The target was acylphosphatase from the Leishmania donovani species complex.

Target sequence: MEASRYIYTYRIFVSGRVQGVFYRKYTALKATELGVTGFVRNLPDGRVEILAEGTKEQIGALEAWCHRGSPKAQVTAVDVEDCTQVVPPSGGAEAMAKPPMNRTMSGFVVSR

Starting minibinder sequence: QPSENYSPAEEEDMREDAFYLYMKRNGGFSDALAKRAIAMIESMSPDEVRAMIRRLKRELGEEDQ

Folding the sequences together gives this model.
């Protein structure tokens, strides 16, 4: 039996000394290793923003890693927001919206 | 010592690109290797980093496709 086939989308904000320390490219390598798609970018306020698309397990692993970050990063907070575009229910009134089963992004990239 | 031809942002982008290419060439992710790669790249001049990027792209075939 495969792991969950639902695809979630999380927006992750990483605070601390996280810019200028290879955080973005290290994140891209880690995300690619985990099978997460999406992007990472520096924000003007000094944070790093990650849009992560994957299974719950894949995103959880990436989120956990974000607390450590790259070797010289000093992470003070990791804030997450579930941004999954749920699929409208296809059944009766009691059907619940569900996460999609397909990705919308290809690969994991450093964004500008 | 900062390079006269590179802004700090450009140097950061170059070093991150070099790190990414170096790790891709390795074929596998390892925190130990990543730490070593970062230390090496931080010790290099911007011109050395540029040369490294060109070499790694050639080795990885980044110019194909």
């Amino acid at each position: 039996m495969e792991a969950s086939r639902y695809i979630y989308t999380y927006r992750i904000f990483v605070s601390g000394r996280v810019q200028g320390v290879f955080y973005r490219k290290y994140t891209a390598l880690k995300a690619t290793e985990l099978g997460v798609t999406g992007f990472v970018r520096n924000l003007p306020d000094g944070r790093v923003e990650i849009l992560a698309e994957g299974t719950k397990e894949q995103i959880g692993a990436l989120e956990a890693w974000c607390h450590r970050g790259s070797p010289k990063a000093q992470v003070t907070a990791v804030d997450v927001e579930d941004c999954t575009q749920v699929v409208p229910p296809s059944g009766g009134a009691e059907a619940m919206a569900k996460p999609p089963m397909n990705r919308t992004m290809s690969g994991f990239v450093v964004s500008r | 010592q900062p390079s006269e031809n590179y802004s700090p942002a450009e140097e950061e982008d170059m070093r991150e690109d070099a790190f990414y290419l170096y790790m891709k060439r390795n074929g596998g992710f390892s925190d130990a290797l990543a730490k070593r790669a970062i230390a090496m790249i931080e010790s290099m001049s911007p011109d050395e980093v540029r040369a490294m990027i060109r070499r790694l792209k050639r080795e990885l075939g980044e110019e194909d496709q």

All structures, and all verdicts on whether binding rose, fell or held steady, came from computation and not from measurement.

The first design carried Phe19Arg/Asp31Glu. On the binder's first helix, Phe19 had nestled among the target's Phe22, Lys25, Tyr26 and Leu29, while Asp31 on its second helix had hydrogen-bonded to target Tyr26. The variant was predicted to associate far less readily than the starting design, which was kept. No reliable complex emerged. Arginine probably suited that largely hydrophobic patch poorly, though the two replacements were not tested separately.

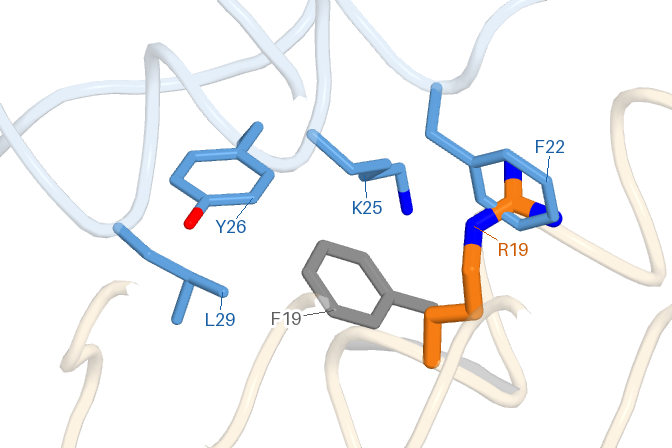
Phe19Arg laid onto the earlier pose, with the old side chain gray, the new one orange and target Phe22, Lys25, Tyr26 and Leu29 blue. Only one of the repeated predictions is pictured each time, with dashes for its possible hydrogen bonds; the text goes by what most predictions agree on, which may be fewer bonds.

Ala34Phe/Glu42Asp altered the second helix, where Ala34 had rested against target Tyr26, and Glu42 had touched target Phe22 and formed a salt bridge with Lys72. When these replacements were applied, predicted binding weakened sharply, and they were dropped. The binder could not be placed with confidence. A phenyl ring may have crowded the alanine's space, or the shorter aspartate may have fallen short of the lysine.

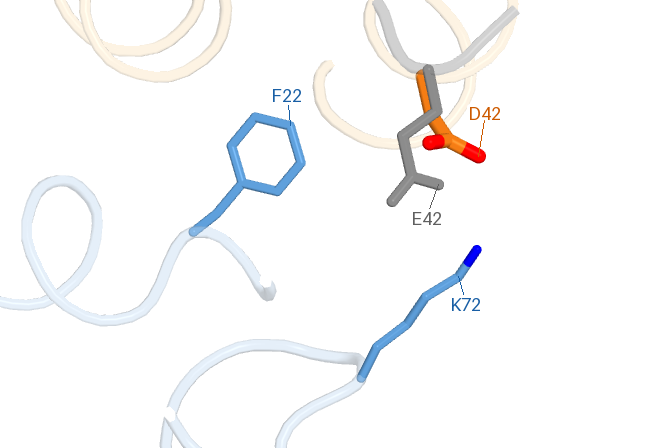
Glu42Asp laid onto the earlier pose, beside target Phe22 and Lys72.

Glu16Met/Asp17Glu/Tyr20Trp changed the first helix. Glu16 had paired with target Arg24 and touched Phe22 and Lys25, Asp17 had paired with Lys25, and Tyr20 had lain against Lys25 and Leu29. The variant was expected to bind far less tightly than the starting design, which stayed in place. Its position on the target was uncertain. Losing an acid beside the arginine was one plausible cause, and the bulk of tryptophan another.

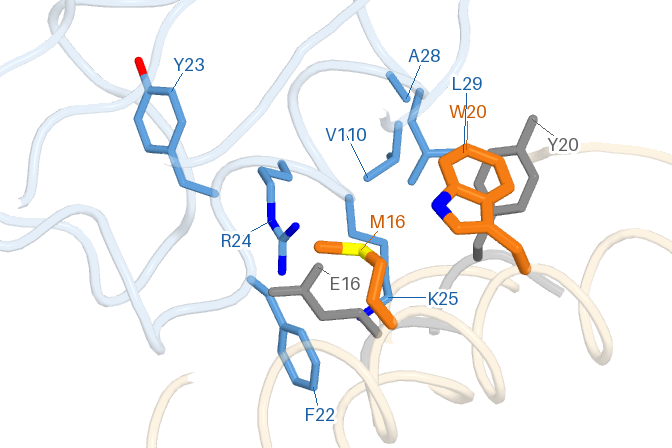
Glu16Met/Tyr20Trp near target Phe22, Arg24, Lys25 and Leu29.

Next came Phe29Leu/Asp31Glu. Phe29, in the loop between the binder's first two helices, had touched target Tyr26, Leu29 and Glu33, and Asp31 had hydrogen-bonded to Tyr26. With this pair, the modelled hold on the target tightened, and the variant became the best design so far. The new leucine met target Tyr26, Leu29 and Lys30. Glu31 only grazed Tyr26, and binder Ile38 lost contact with that ring. Leucine may have fitted more comfortably than phenylalanine, but the contacts did not clearly explain the gain.

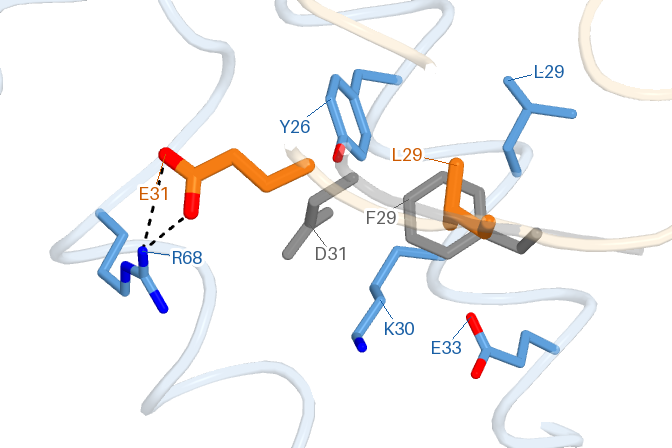
Phe29Leu/Asp31Glu with target Tyr26, Leu29, Lys30, Glu33 and Arg68.

Glu16Met/Phe19Met replaced the acid paired with target Arg24 and the ring seated among target Phe22, Lys25, Tyr26 and Leu29. This design was predicted to associate much less readily than the best design so far and was set aside. It yielded no trustworthy arrangement. Methionine is hydrophobic but offers neither a charge nor a flat aromatic face, and either loss could have mattered.

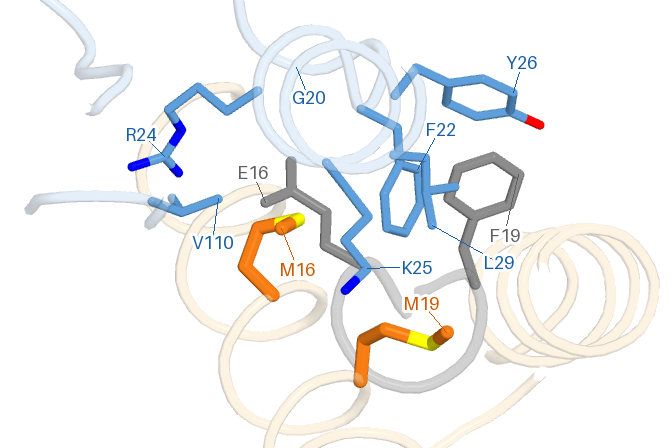
Glu16Met/Phe19Met with target Phe22, Arg24, Lys25, Tyr26 and Leu29.

In Asp17Ser/Leu29Glu, the original aspartate had formed a salt bridge with target Lys25, and the loop leucine had contacted target Tyr26, Leu29 and Lys30. Once both were replaced, the interaction was expected to weaken greatly, so neither replacement was retained. No dependable binding mode was found. Serine could not supply the charge, and glutamate probably paid a penalty for shedding water beside nonpolar groups.

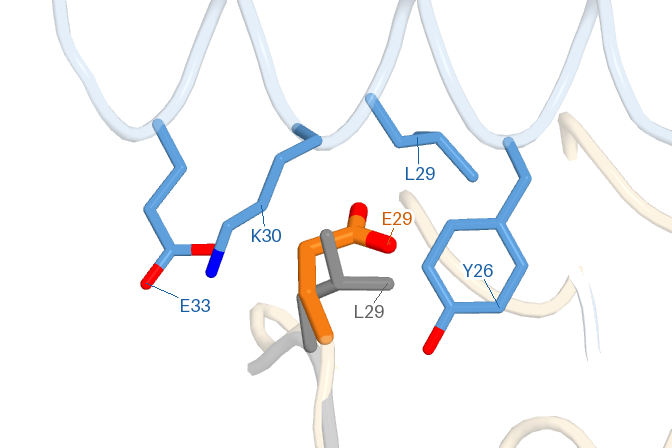
Binder Leu29Glu laid onto the earlier pose, near target Tyr26, Leu29, Lys30 and Glu33.

Ser30Val/Ile38Tyr changed a loop serine that had only brushed target Tyr26 and a second-helix isoleucine that had sat against target Phe22 and Pro71. The variant was predicted to bind far less tightly, leaving the best design so far unchanged. Its contacts could not be established. Tyrosine may have been too large for the isoleucine's place, or branched valine may have restricted the loop.

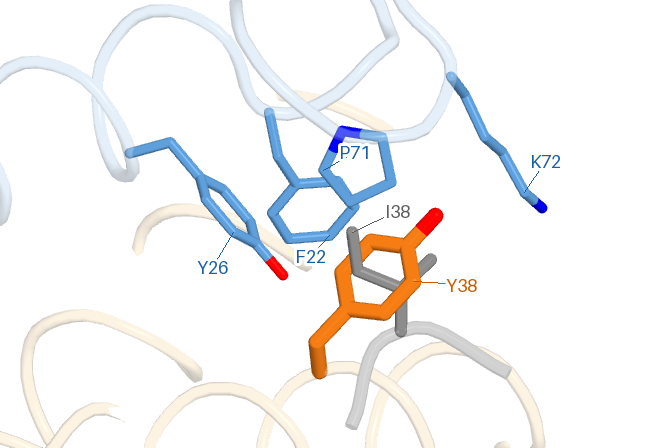
Ile38Tyr near target Phe22, Tyr26, Pro71 and Lys72.

Ile38Leu/Glu42Arg again changed the isoleucine facing target Phe22 and Pro71, along with the glutamate paired with target Lys72. With these replacements, the computed hold loosened drastically, and the design was discarded. It settled into no convincing complex. Turning a salt bridge into a meeting of like charges was a likely cause, although leucine's different branching could also have hurt.

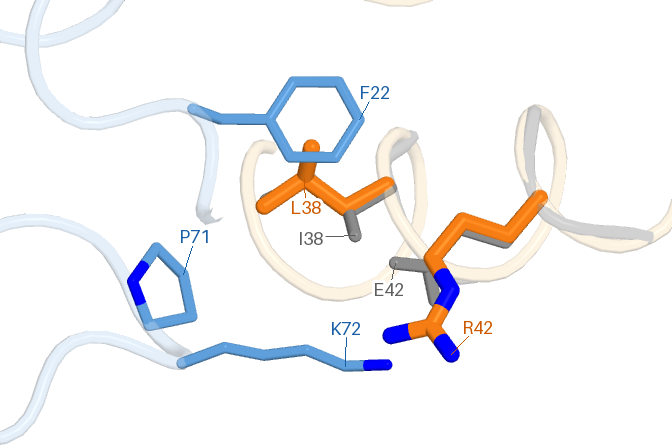
Ile38Leu/Glu42Arg laid onto the earlier pose, beside target Phe22, Pro71 and Lys72.

Leu29His was a single replacement of the binder's loop residue that had touched target Tyr26, Leu29 and Lys30. The variant was predicted to associate far less readily than the best design so far, so leucine stayed. The binder's placement became unreliable. Here the loss belonged to one position, and it suggested that a polar ring was a poor substitute for a hydrocarbon side chain.

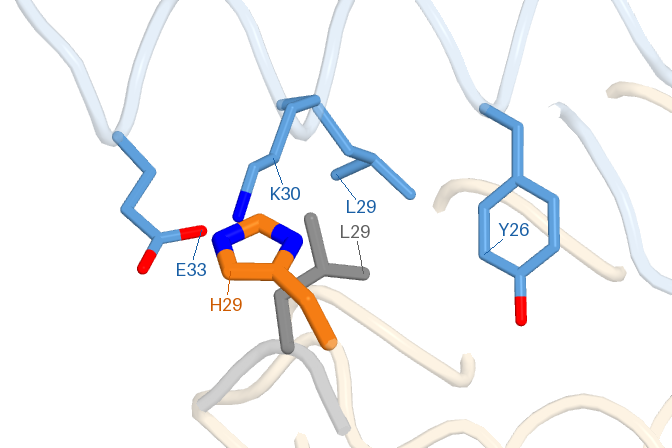
Binder Leu29His with target Tyr26, Leu29, Lys30 and Glu33.

Phe19Ala/Leu29Val/Ile38Val shortened three hydrophobic side chains. Phe19 had contacted target Phe22, Lys25, Tyr26 and Leu29, the loop leucine had reached Tyr26, Leu29 and Lys30, and Ile38 had met Phe22 and Pro71. When all three were trimmed, predicted binding fell steeply, and the design was not kept. No credible complex was obtained. Too much nonpolar surface had probably gone, most obviously the phenyl ring, but no single replacement could be blamed.

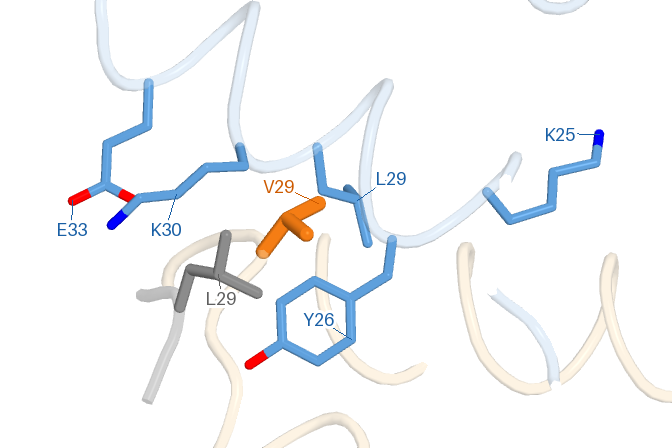
Binder Leu29Val laid onto the earlier pose, near target Lys25, Tyr26, Leu29, Lys30 and Glu33.

Glu31Trp/Ala34Ser/Glu42Ala ran along the second helix. Glu31 had grazed target Tyr26, Ala34 had rested on it, and Glu42 had touched target Phe22 and paired with Lys72. This variant was expected to bind much less tightly than the best design so far and went no further. Its orientation remained unresolved. The added bulk, the hydroxyl at a nonpolar contact and the missing acid were all possible causes.

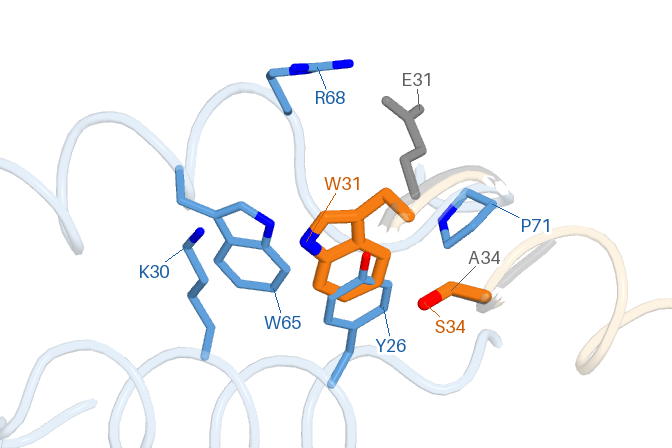
Glu31Trp/Ala34Ser laid onto the earlier pose, near target Tyr26, Lys30, Trp65, Arg68 and Pro71.

Glu16Ile/Phe19Gln returned to the glutamate paired with target Arg24 and the phenylalanine lying against target Phe22, Lys25, Tyr26 and Leu29. With this combination, the modelled grip loosened severely, and both original residues were retained. No fit could be trusted. The design put a hydrophobic group by a charge and a polar group on a hydrophobic patch, so both were plausibly mismatched.

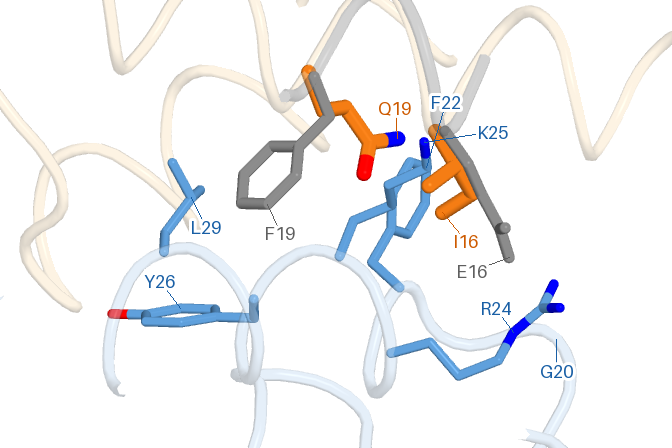
Glu16Ile/Phe19Gln laid onto the earlier pose, with target Phe22, Arg24, Lys25, Tyr26 and Leu29.

Met23Leu changed one first-helix residue, which had leaned on target Leu29. The variant was predicted to associate less readily than the best design so far, and methionine was kept. Leucine still touched target Leu29 and now reached Tyr26 too, so the contacts did not explain the decline. Perhaps the flexible, unbranched methionine adapted better to the space; an added contact was no guarantee of improvement.

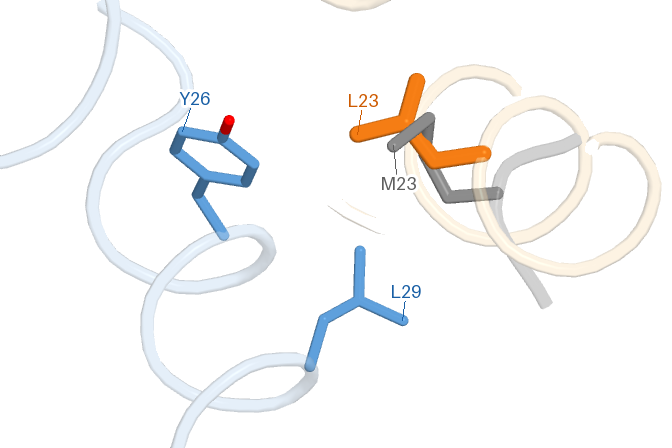
Met23Leu beside target Tyr26 and Leu29.

Ser30Glu/Glu42Gln replaced the loop serine at the edge of target Tyr26 and the glutamate that had touched target Phe22 and paired with Lys72. When these were introduced, the interaction was predicted to weaken greatly, and they were abandoned. The model offered no secure placement. Glutamine preserves glutamate's length without its charge, which hinted that the charge mattered, although the new acid in the loop could also have been responsible.

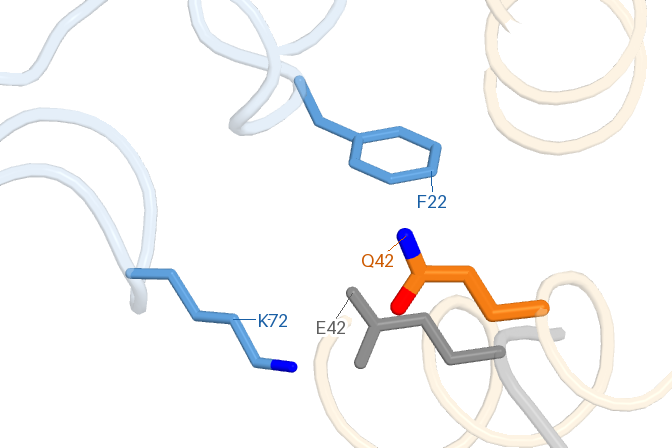
Glu42Gln beside target Phe22 and Lys72.

Glu12Gln changed a first-helix glutamate that had hydrogen-bonded to the backbone of target Gly20. The variant was predicted to bind more tightly and became the best design so far. Gln12 lay against Gly20. Binder Glu16 gained a hydrogen bond to the backbone of target Phe22 while losing contact with Lys25, and binder Ile38 again touched target Tyr26. A neutral amide may have been easier to bury against this target loop, letting the helix settle differently.

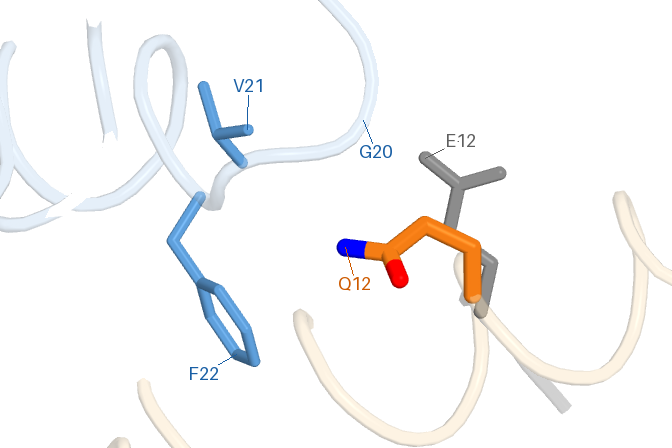
Glu12Gln with target Gly20, Val21 and Phe22.

In Asp13Glu/Ile41Val/Glu62Leu, Asp13 on the first helix had paired with target Arg24, Ile41 on the second had skimmed target Phe22, and Glu62 in the tail had made no lasting contact. With these replacements, the computed hold tightened, and all three were carried forward. Glu13 formed salt bridges with both Arg24 and Lys25 of the target, Val41 rested against Phe22, and binder Glu31 gained a hydrogen bond to target Tyr26. Leu62 remained uninvolved. Glutamate's longer reach was a plausible benefit, but it was not isolated.

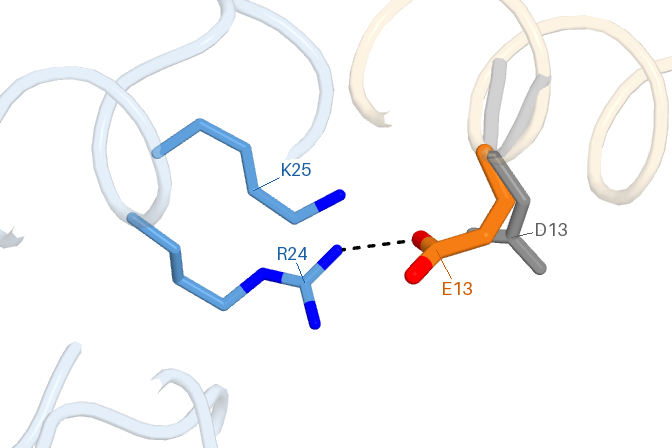
Asp13Glu with target Arg24 and Lys25.

Glu13Asp/Phe19Ser/Glu42Arg changed the acid spanning target Arg24 and Lys25, the ring among target Phe22, Lys25, Tyr26 and Leu29, and the acid paired with target Lys72. The variant was predicted to associate far less readily than the best design so far and was dropped. No well-defined complex resulted. Since earlier designs had accommodated Asp13, the lost ring and the reversed charge were the likelier causes.

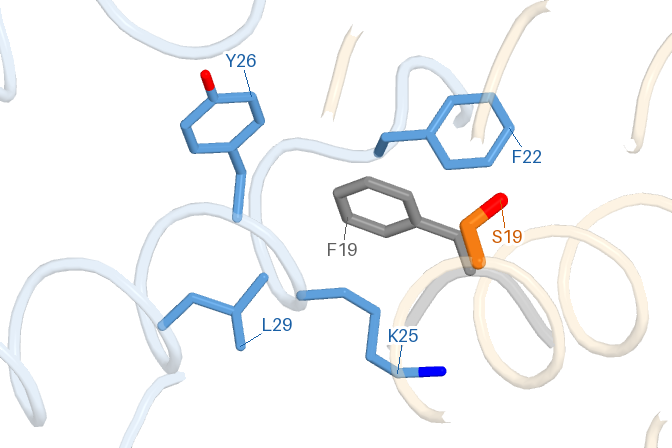
Phe19Ser laid onto the earlier pose, near target Phe22, Lys25, Tyr26 and Leu29.

Tyr20Gln/Leu29Gly replaced a tyrosine that had covered target Lys25, Ala28 and Leu29, and the loop leucine that had touched target Tyr26, Leu29 and Lys30. When both were applied, expected binding weakened sharply, and the best design so far stood. Where the binder sat was unclear. The replacements probably stripped nonpolar cover from around target Leu29, and glycine may also have made the loop too mobile.

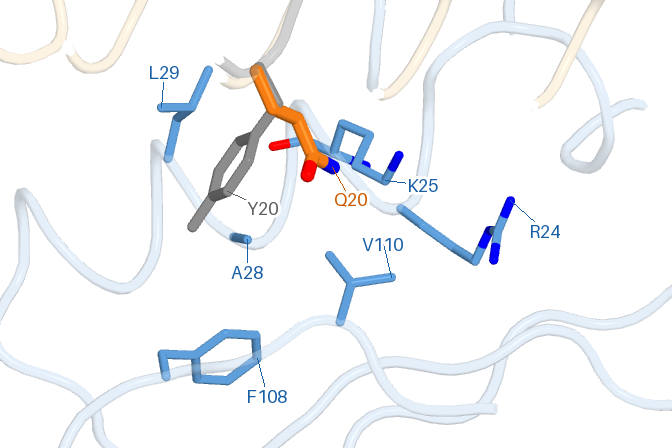
Tyr20Gln laid onto the earlier pose, near target Arg24, Lys25, Ala28 and Leu29.

Leu29Val/Pro46Ile changed the same loop leucine, which had faced target Tyr26, Leu29 and Lys30, and a third-helix proline with no persistent target contact. The variant was predicted to bind more tightly than the best design so far and took its place. Val29 touched target Leu29 and Glu33, while Ile46 made no stable contact. Binder Val29, Ser30 and Glu31 now made backbone hydrogen bonds with target Tyr26, replacing Glu31's earlier bond. Binder Ala34 gained contact with target Pro71, whereas Tyr20 lost target Ala28 and Ile38 lost Tyr26. The smaller valine may have let the loop close around the tyrosine, though Ile46 could have helped indirectly. The result also suggested that valine here had not been the main problem in Phe19Ala/Leu29Val/Ile38Val.

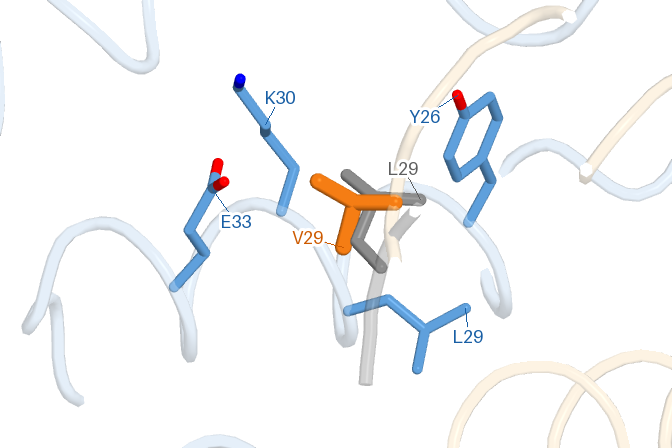
Binder Leu29Val with target Tyr26, Leu29, Lys30 and Glu33.

This design was the best overall, with a confidently modelled interface and far stronger predicted binding than the start. It carried Glu12Gln/Asp13Glu/Phe29Val/Asp31Glu/Ile41Val/Pro46Ile/Glu62Leu.

Final sequence: QPSENYSPAEEQEMREDAFYLYMKRNGGVSEALAKRAIAMVESMSIDEVRAMIRRLKRELGLEDQ

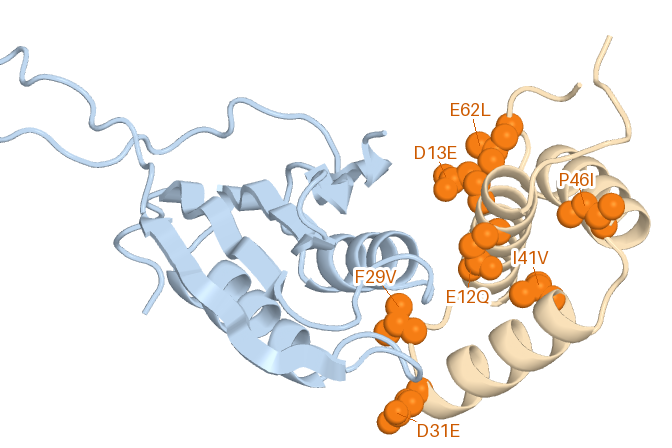
The final complex, with the target pale blue, the binder pale orange and side chains that differ from the start shown as orange spheres.

The predictions favored a binder that covered the target's hydrophobic patch of Phe22, Tyr26, Leu29 and Pro71. On the binder, that meant aromatic Phe19 and Tyr20, flexible Met23, small Ala34, and aliphatic Ile38 and Val41. Binder position 29 did best with a modest aliphatic side chain, in a loop whose backbone could hydrogen-bond to target Tyr26.

Around that patch, the predictions favored acids facing the target's positive charges: Glu13 and Glu16 at Arg24, Glu13 and Asp17 at Lys25, Glu42 at Lys72 and, in the final complex, Glu31 at Arg68. Beside target Gly20 they preferred neutral Gln12, which in the final complex also hydrogen-bonded to that residue's backbone.

They argued against removing the binder's Phe19 ring, losing the acids at positions 16, 17 or 42, adding bulk at 20, 34 or 38, putting leucine at 23, or placing a polar residue or glycine at 29. Most of these warnings came from combined replacements, and only Leu29His and Met23Leu were shown to lower predicted binding on their own.